# Nanobody variants against a Paenibacillus DUF2313 protein

The starting design was a 120-residue nanobody modelled against a DUF2313 domain-containing protein from Paenibacillus. All structures and binding outcomes here were predicted by computer, not measured.

Target sequence: MSRKVTVPQLYALQLERIAANGLAADDIVAMLRRGSEAELAEKIDPEVKWDRLLGFAKDNWQAVETAVREGYRFPFITIGGIKNLLAIKFGKREGTDYRFQGDRIEELSLSSAEYNLLRSMIPLYWRFFSGDVVEQAERIRISIALQPQEELAVIVE

Starting design: EVQLVESGGGLVQPGGSLTLSCAASGSTSGLIGMAWYRQAPGKKRELVAEIAVDGGTLYMDSVKGRFTISRDNAKNSVYLQMNSLRAEDTAVYYCAALSAYSIDPEFEHWGQGTLVTVSS

The two are predicted to dock like this:
Amino acid sequence: MSRKVTVPQLYALQLERIAANGLAADDIVAMLRRGSEAELAEKIDPEVKWDRLLGFAKDNWQAVETAVREGYRFPFITIGGIKNLLAIKFGKREGTDYRFQGDRIEELSLSSAEYNLLRSMIPLYWRFFSGDVVEQAERIRISIALQPQEELAVIVE
Amino acid sequence: EVQLVESGGGLVQPGGSLTLSCAASGSTSGLIGMAWYRQAPGKKRELVAEIAVDGGTLYMDSVKGRFTISRDNAKNSVYLQMNSLRAEDTAVYYCAALSAYSIDPEFEHWGQGTLVTVSS
């Protein structure tokens, strides 16, 4: 129980779009169990192709229900995925809450709770580090960049 | 640019085995994940398995226990070992790769596909 389930970024971000509508976990789970693309298009977002998430949920129901109820982590996530997560789940916007430099996010302002949650979701090969900003008790300002190339040489068996 | 080339598809009897290979070439630094997808005739493309740069794997329940995804970093290749094949595994199998720097959440690099047919 100490390790969160993983959800691929495409499906996880679609789950976050549902959650952003203020639905309780029980309501989200019920909606996903019904499996209606039409319901999701009408109630959540008509521009999202919900068949991808619904197909994944059918094949991985326990993981999806656990993710909705208890949280999840990304097995991998791109820099664009991180930007989308920040916007959808954390309400953090480029230009207002951070700068985007193509390959990194800079000067991202987070509360301690937001930092802990984000760090728990993002793989360790994304390095979180402080810039030149002096520590503030109630706010944390960080940058996010890919680990150096030699540290990406992960043993894969 | 990244190029992905699948191989190893073919005709196999139910209960048989196949190994699919995907060789990545071009600008492969920064790839953080690779995956196998499949698409049966008249069906939508669906995830089969994925492997992350840190070695983590994920399998759809329909293939868990039968399929194994693996990666050979020295050859820039990913493999899908398919055992105990069933008729419903018949599909075109696609290799996909994802750069850390991709803006879109979808896999952005795809191979041409390799056909697997499971039939008597």
């Amino acid at each position: 129980m100490s390790r969160k389930v993983t959800v691929p970024q495409l499906y996880a971000l679609q789950l976050e779009r549902i959650a952003a509508n203020g639905l309780a976990a029980d309501d989200i789970v019920a909606m996903l169990r019904r499996g209606s693309e039409a319901e999701l298009a009408e109630k959540i977002d008509p521009e999202v192709k919900w068949d991808r998430l619904l197909g994944f949920a059918k094949d991985n129901w326990q993981a999806v229900e656990t993710a909705v109820r208890e949280g999840y982590r990304f097995p991998f996530i791109t820099i664009g995925g991180i930007k989308n997560l920040l916007a959808i789940k954390f309400g953090k916007r480029e230009g207002t809450d951070y700068r985007f430099q193509g390959d990194r996010i800079e000067e991202l302002s987070l509360s301690s709770a937001e930092y802990n949650l984000l760090r728990s979701m993002i793989p360790l090969y994304w390095r979180f580090f402080s810039g030149d900003v002096v520590e503030q008790a109630e706010r944390i300002r960080i940058s996010i960049a890919l680990q150096p190339q030699e540290e990406l040489a992960v043993i894969v068996e | 640019e990244v190029q992905l080339v699948e191989s190893g598809g073919g005709l196999v009897q139910p209960g048989g085995s196949l190994t699919l290979s995907c060789a990545a070439s071009g600008s492969t630094s920064g790839l953080i994940g690779m995956a196998w997808y499949r698409q049966a005739p008249g069906k939508k493309r669906e995830l089969v398995a994925e492997i992350a740069v840190d070695g983590g794997t994920l399998y759809m329940d329909s293939v868990k226990g039968r399929f194994t995804i693996s990666r050979d970093n020295a050859k820039n290749s990913v493999y899908l070992q398919m055992n105990s094949l069933r008729a419903e595994d018949t599909a075109v199998y696609y290799c996909a790769a994802l750069s850390a720097y991709s803006i879109d959440p979808e896999f952005e690099h795809w191979g041409q596909g390799t056909l697997v047919t499971v039939s008597s």

Numbering runs sequentially along each chain, without an antibody scheme, and residues belong to the binder unless marked as the target's.

All three binder loops met at target F76, through I32 in CDR1, E50 and A52 in CDR2, and L98 and F107 in CDR3. A100 and S102 made backbone hydrogen bonds to target I79 and G80, and E106 formed a salt bridge with target R52.

## Step 1: G33F

G33 in CDR1, which only grazed target F76, became phenylalanine. The variant scored level with the start and was set aside. The new ring packed against target F76, but I32 and E50 lost their contacts there, and E50 also left target P8. It probably just traded one form of packing for another.

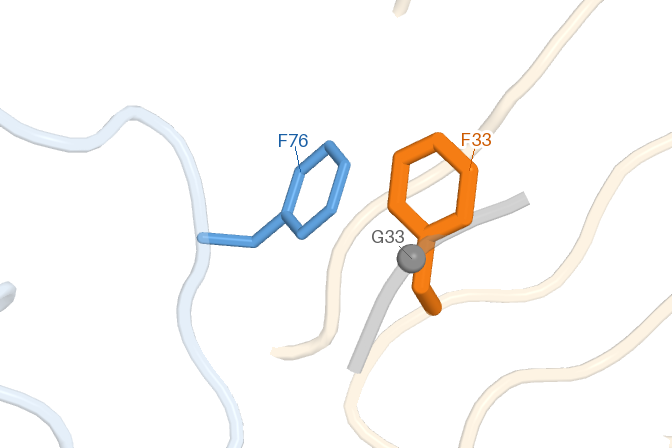
G33F beside target F76, with the old side chain gray, the new one orange and the target blue. Only one of the repeated predictions is pictured each time, with dashes for its possible hydrogen bonds; the text counts only contacts that most of the models share.

## Step 2: L58W

Tryptophan replaced L58, a CDR2 residue resting on target P8. This also scored about the same as the start, so leucine stayed. W58 reached target F56 as well as P8, a gain possibly offset by framework M60 losing target N60.

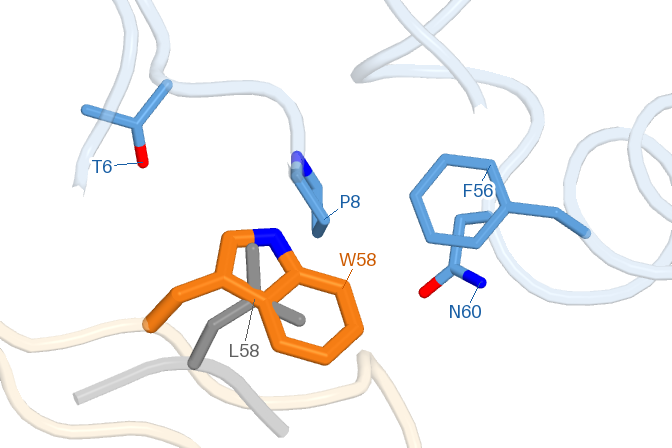
L58W among target T6, P8, F56 and N60.

## Step 3: P105L

P105 in CDR3 lay against target Q9 and hydrogen-bonded to it through the backbone. Mutated to leucine, it scored above the start and gave the best design so far. L105 kept both interactions and extended to target L10 and L13, so covering this hydrophobic helix face may have helped. Elsewhere, D61 gained contact with target N60, while E50 lost target P8.

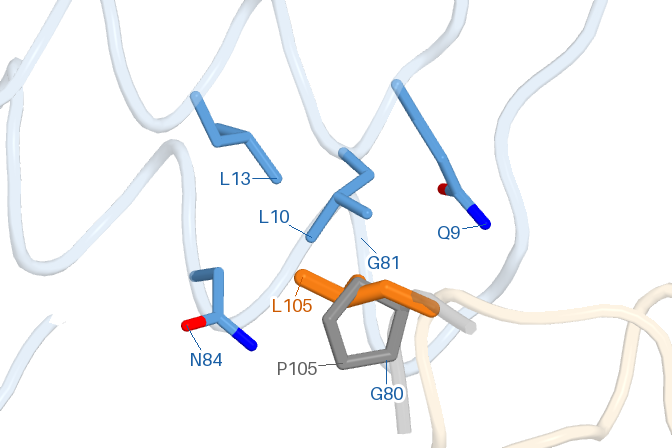
P105L with target Q9, L10 and L13.

## Step 4: D54Q

With L105 carried forward, D54 in CDR2, which touched target Y125, became glutamine. The result scored on a par with the best design so far and was not kept. The longer, neutral side chain held target Y125 and added I155, but neither reach nor charge seemed to matter much.

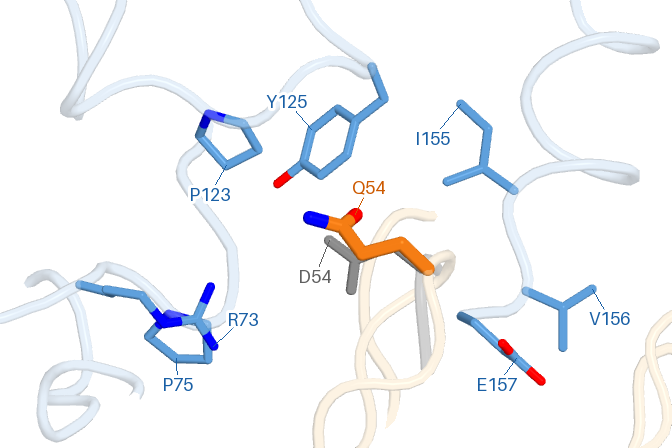
D54Q near target Y125 and I155.

## Step 5: F107Y

This mutation added a hydroxyl to F107, the CDR3 ring lying against target F76. It scored neither above nor below the best design so far, and phenylalanine remained. Tyrosine made the same contact, and E106 gained packing with target L10. The hydroxyl appeared tolerable but unneeded.

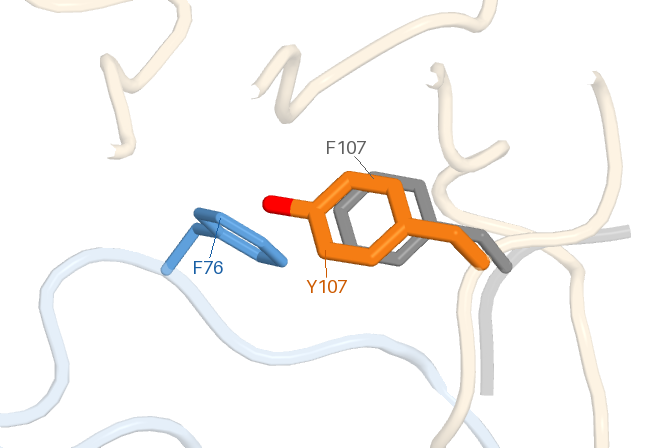
F107Y next to target F76.

## Step 6: L58F

L58, now touching target T6 and P8, was changed to phenylalanine. The variant scored above the best design so far and replaced it. F58 sat against target P8, F56 and P75. Nearby, E50 gained target P8 and P75, and the T57 backbone bonded to target T6, although L105 lost its hydrogen bond. Aromatic faces pack well on prolines and other rings, which may explain the gain. Reaching target F56 alone had not sufficed for tryptophan in step 2.

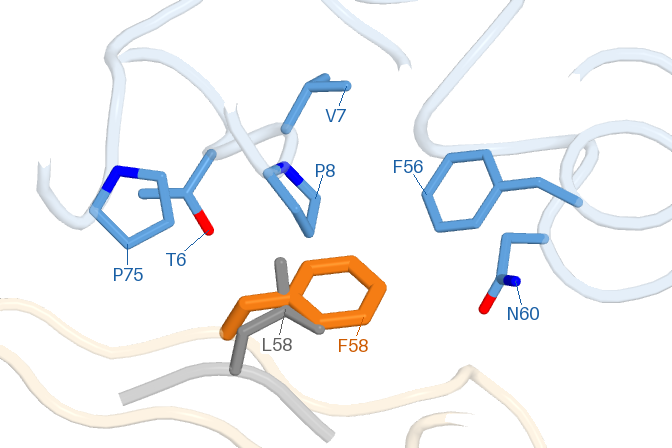
L58F amid target T6, P8, F56 and P75.

## Step 7: F107I

In the design carrying F58 and L105, isoleucine replaced F107 beside target F76. The two versions scored alike, and the mutation was dropped. I107 made no lasting target contact, suggesting that this ring was dispensable while other residues surrounded target F76.

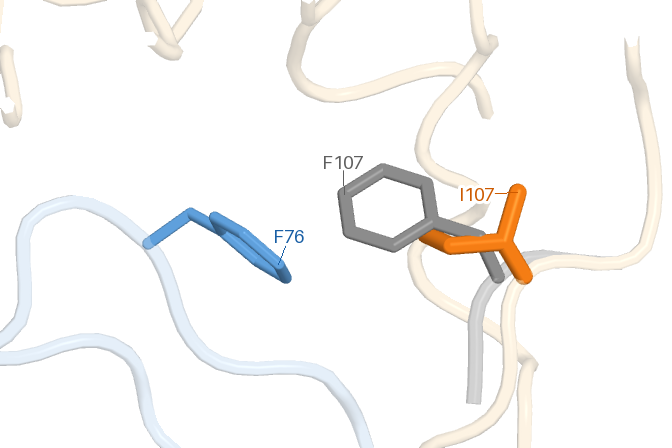
F107I alongside target F76.

## Step 8: I103Q

I103 in CDR3, which leaned on target F100, became glutamine. It scored level with the best design so far and was not adopted. Q103 preserved that packing and hydrogen-bonded to target K83. G30 and N73 also gained bonds to target Q149 and L152, while D61 and S102 lost some packing. New polar bonds may have done little more than repay the cost of shedding water.

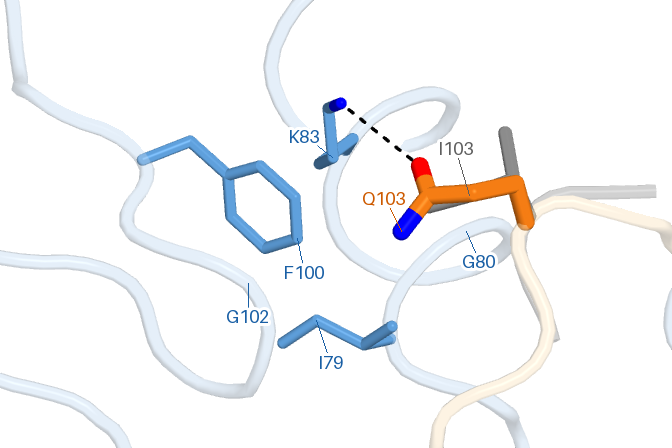
I103Q with target K83 and F100.

## Step 9: Y59V

Valine replaced Y59, a CDR2 residue that merely brushed target N60. The variant scored much like the best design so far, which stood. V59 had no persistent target contact, consistent with a peripheral position.

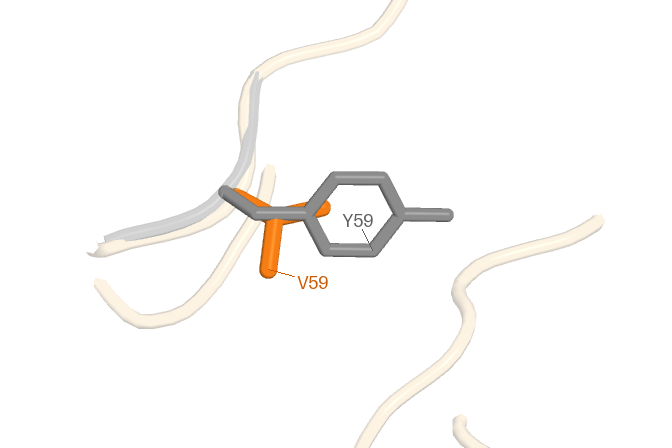
Y59V, with no target residue near enough to draw.

## Step 10: F58I

F58, set against target P8, F56 and P75, was mutated to isoleucine. This scored far below the best design so far and was discarded. I58 touched target T6 and P75 but missed P8 and F56. The T57 hydrogen bond went too, along with some E50 and D54 packing, though CDR3 regained contacts. The short, β-branched side chain probably could not span the patch, unsettling its CDR2 neighbours.

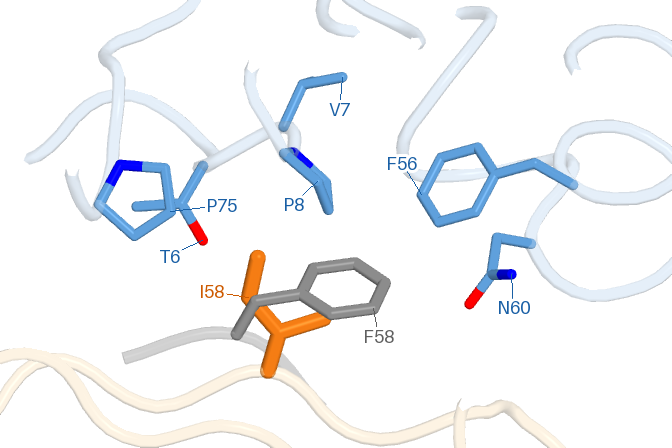
F58I among target T6, P8, F56 and P75.

## Step 11: G56N

G56 in CDR2, in faint contact with target P75, became asparagine. The design scored even with the best so far, so glycine was retained. N56 packed against target P75 and hydrogen-bonded to target R73. These added contacts do not explain the unchanged result.

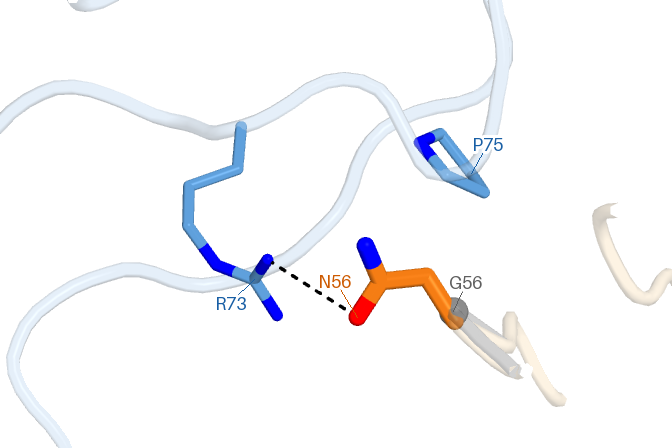
G56N beside target R73 and P75.

## Step 12: F58W

Tryptophan took the place of F58 against target P8, F56 and P75. It scored about the same as the best design so far, and F58 stayed. W58 maintained those contacts and added target T6, supporting a preference for a ring. However, tryptophan had only matched leucine in step 2, where it missed target P75, so its value may depend on the surrounding design.

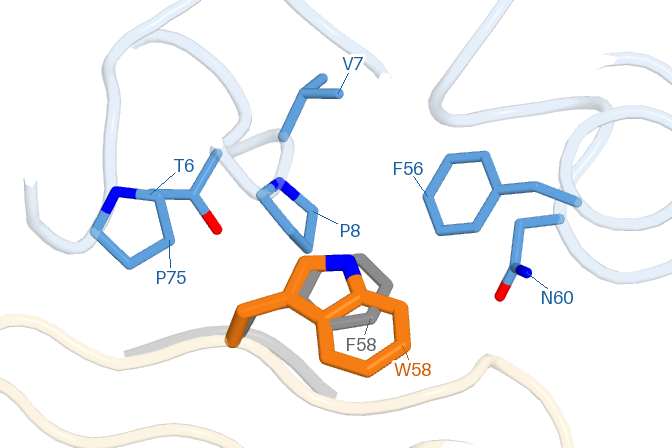
F58W with target T6, P8, F56 and P75.

## Step 13: A52V

A52 in CDR2, whose methyl group met target F76, was enlarged to valine. The variant scored far below the best design so far and was rejected. V52 touched target P75 as well as F76, and L105 regained its hydrogen bond. But E50 lost target P8 and P75, and T57 lost its bond to target T6. The extra bulk probably pushed neighbouring CDR2 residues off the surface.

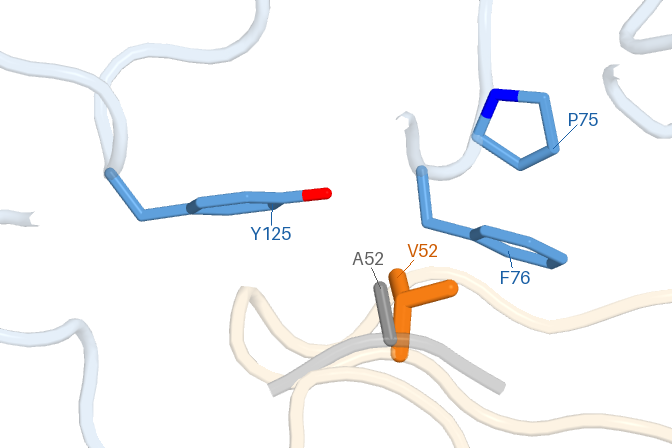
A52V near target P75, F76 and Y125.

## Step 14: A52G

The same alanine became glycine, removing the methyl group from beside target F76. This scored above the best design so far and was carried forward. G52 scarcely contacted target P75 and F76, yet S29 and G30 engaged target Q149 and F58 reached target N60, while D61 and S102 lost some packing. The order of glycine, alanine and valine suggests that less bulk here let the binder settle more favorably.

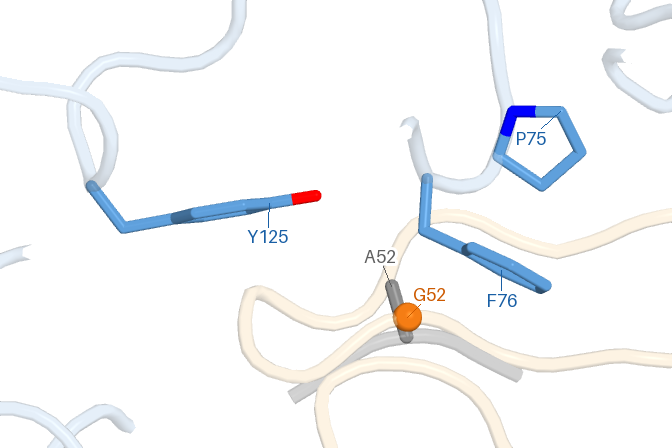
A52G near target P75, F76 and Y125.

## Step 15: L105P

L105, lying along target Q9, L10 and L13, was returned to proline. The reversion scored level with the best design so far, and leucine was kept. P105 touched target Q9 and L10 but not L13, and S29 lost its packing with target Q149. Leucine's earlier advantage apparently depended on context, perhaps because proline could now reach target L10 too.

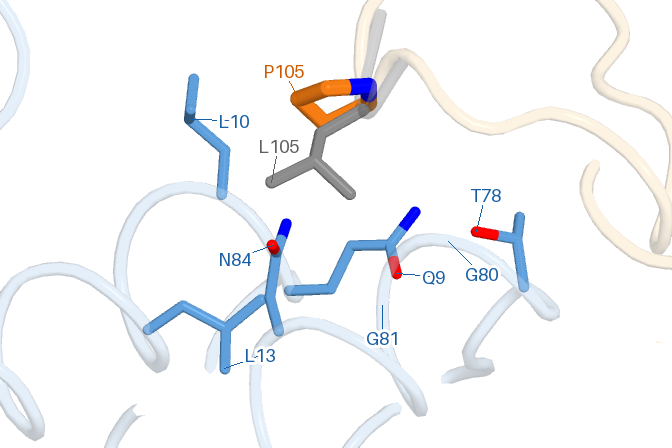
L105P alongside target Q9, L10 and L13.

## Step 16: S29D

Aspartate replaced S29, a CDR1 residue that touched and hydrogen-bonded to target Q149. It scored no differently from the best design so far and was left out. D29 kept the packing without the bond, which suggests that the bond contributed little.

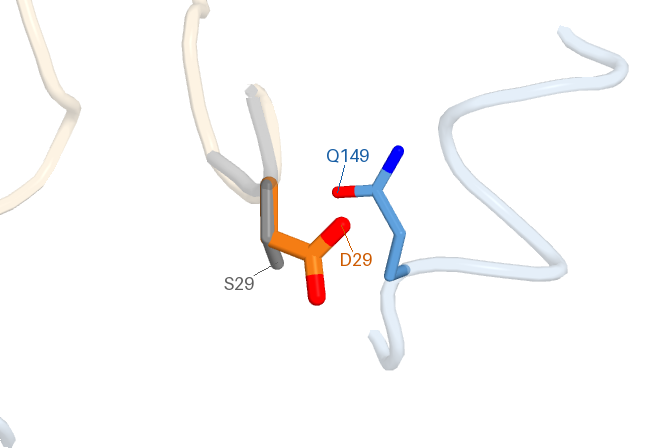
S29D next to target Q149.

## A52G, L58F and P105L together

The best design overall came from step 14. It scored far above the start, and its interface was predicted with confidence.

Final design: EVQLVESGGGLVQPGGSLTLSCAASGSTSGLIGMAWYRQAPGKKRELVAEIGVDGGTFYMDSVKGRFTISRDNAKNSVYLQMNSLRAEDTAVYYCAALSAYSIDLEFEHWGQGTLVTVSS

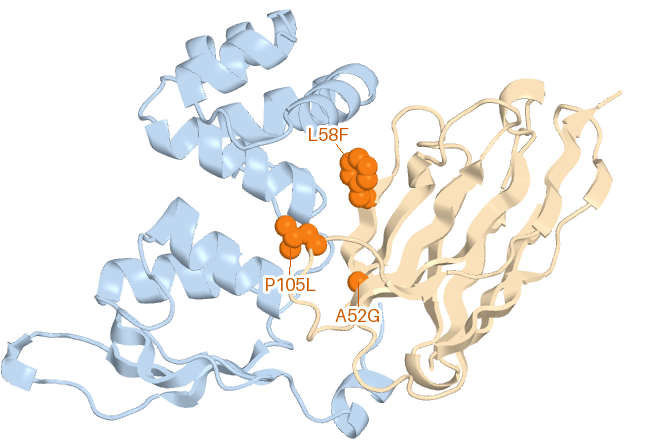
The final complex, with the target pale blue, the binder pale orange and mutated positions 52, 58 and 105 as orange spheres.

## What the predictions favor

The modelled interface centred on target F76 and T78, covered by hydrophobic I32 and L98, with A100 and S102 bonding to the adjacent target backbone. V53 met target Y125, and E106 paired with target R52. These binder positions were never varied, so their importance is inferred from contacts alone.

The clearest preferences lay in CDR2. The predictions favor glycine at binder position 52 and an aromatic ring at 58, facing target P8 and F56, with phenylalanine better supported than tryptophan. Leucine at binder position 105 suits the helix carrying target L10 and L13, although proline did as well once G52 and F58 were present.

The predictions argue against valine at 52 and isoleucine at 58, both of which cost E50 and T57 their contacts with target P8 and T6. Extra hydrogen bonds from binder positions 56 and 103 brought no gain in predicted binding, so a close CDR2 fit appears to matter more than added polar contacts.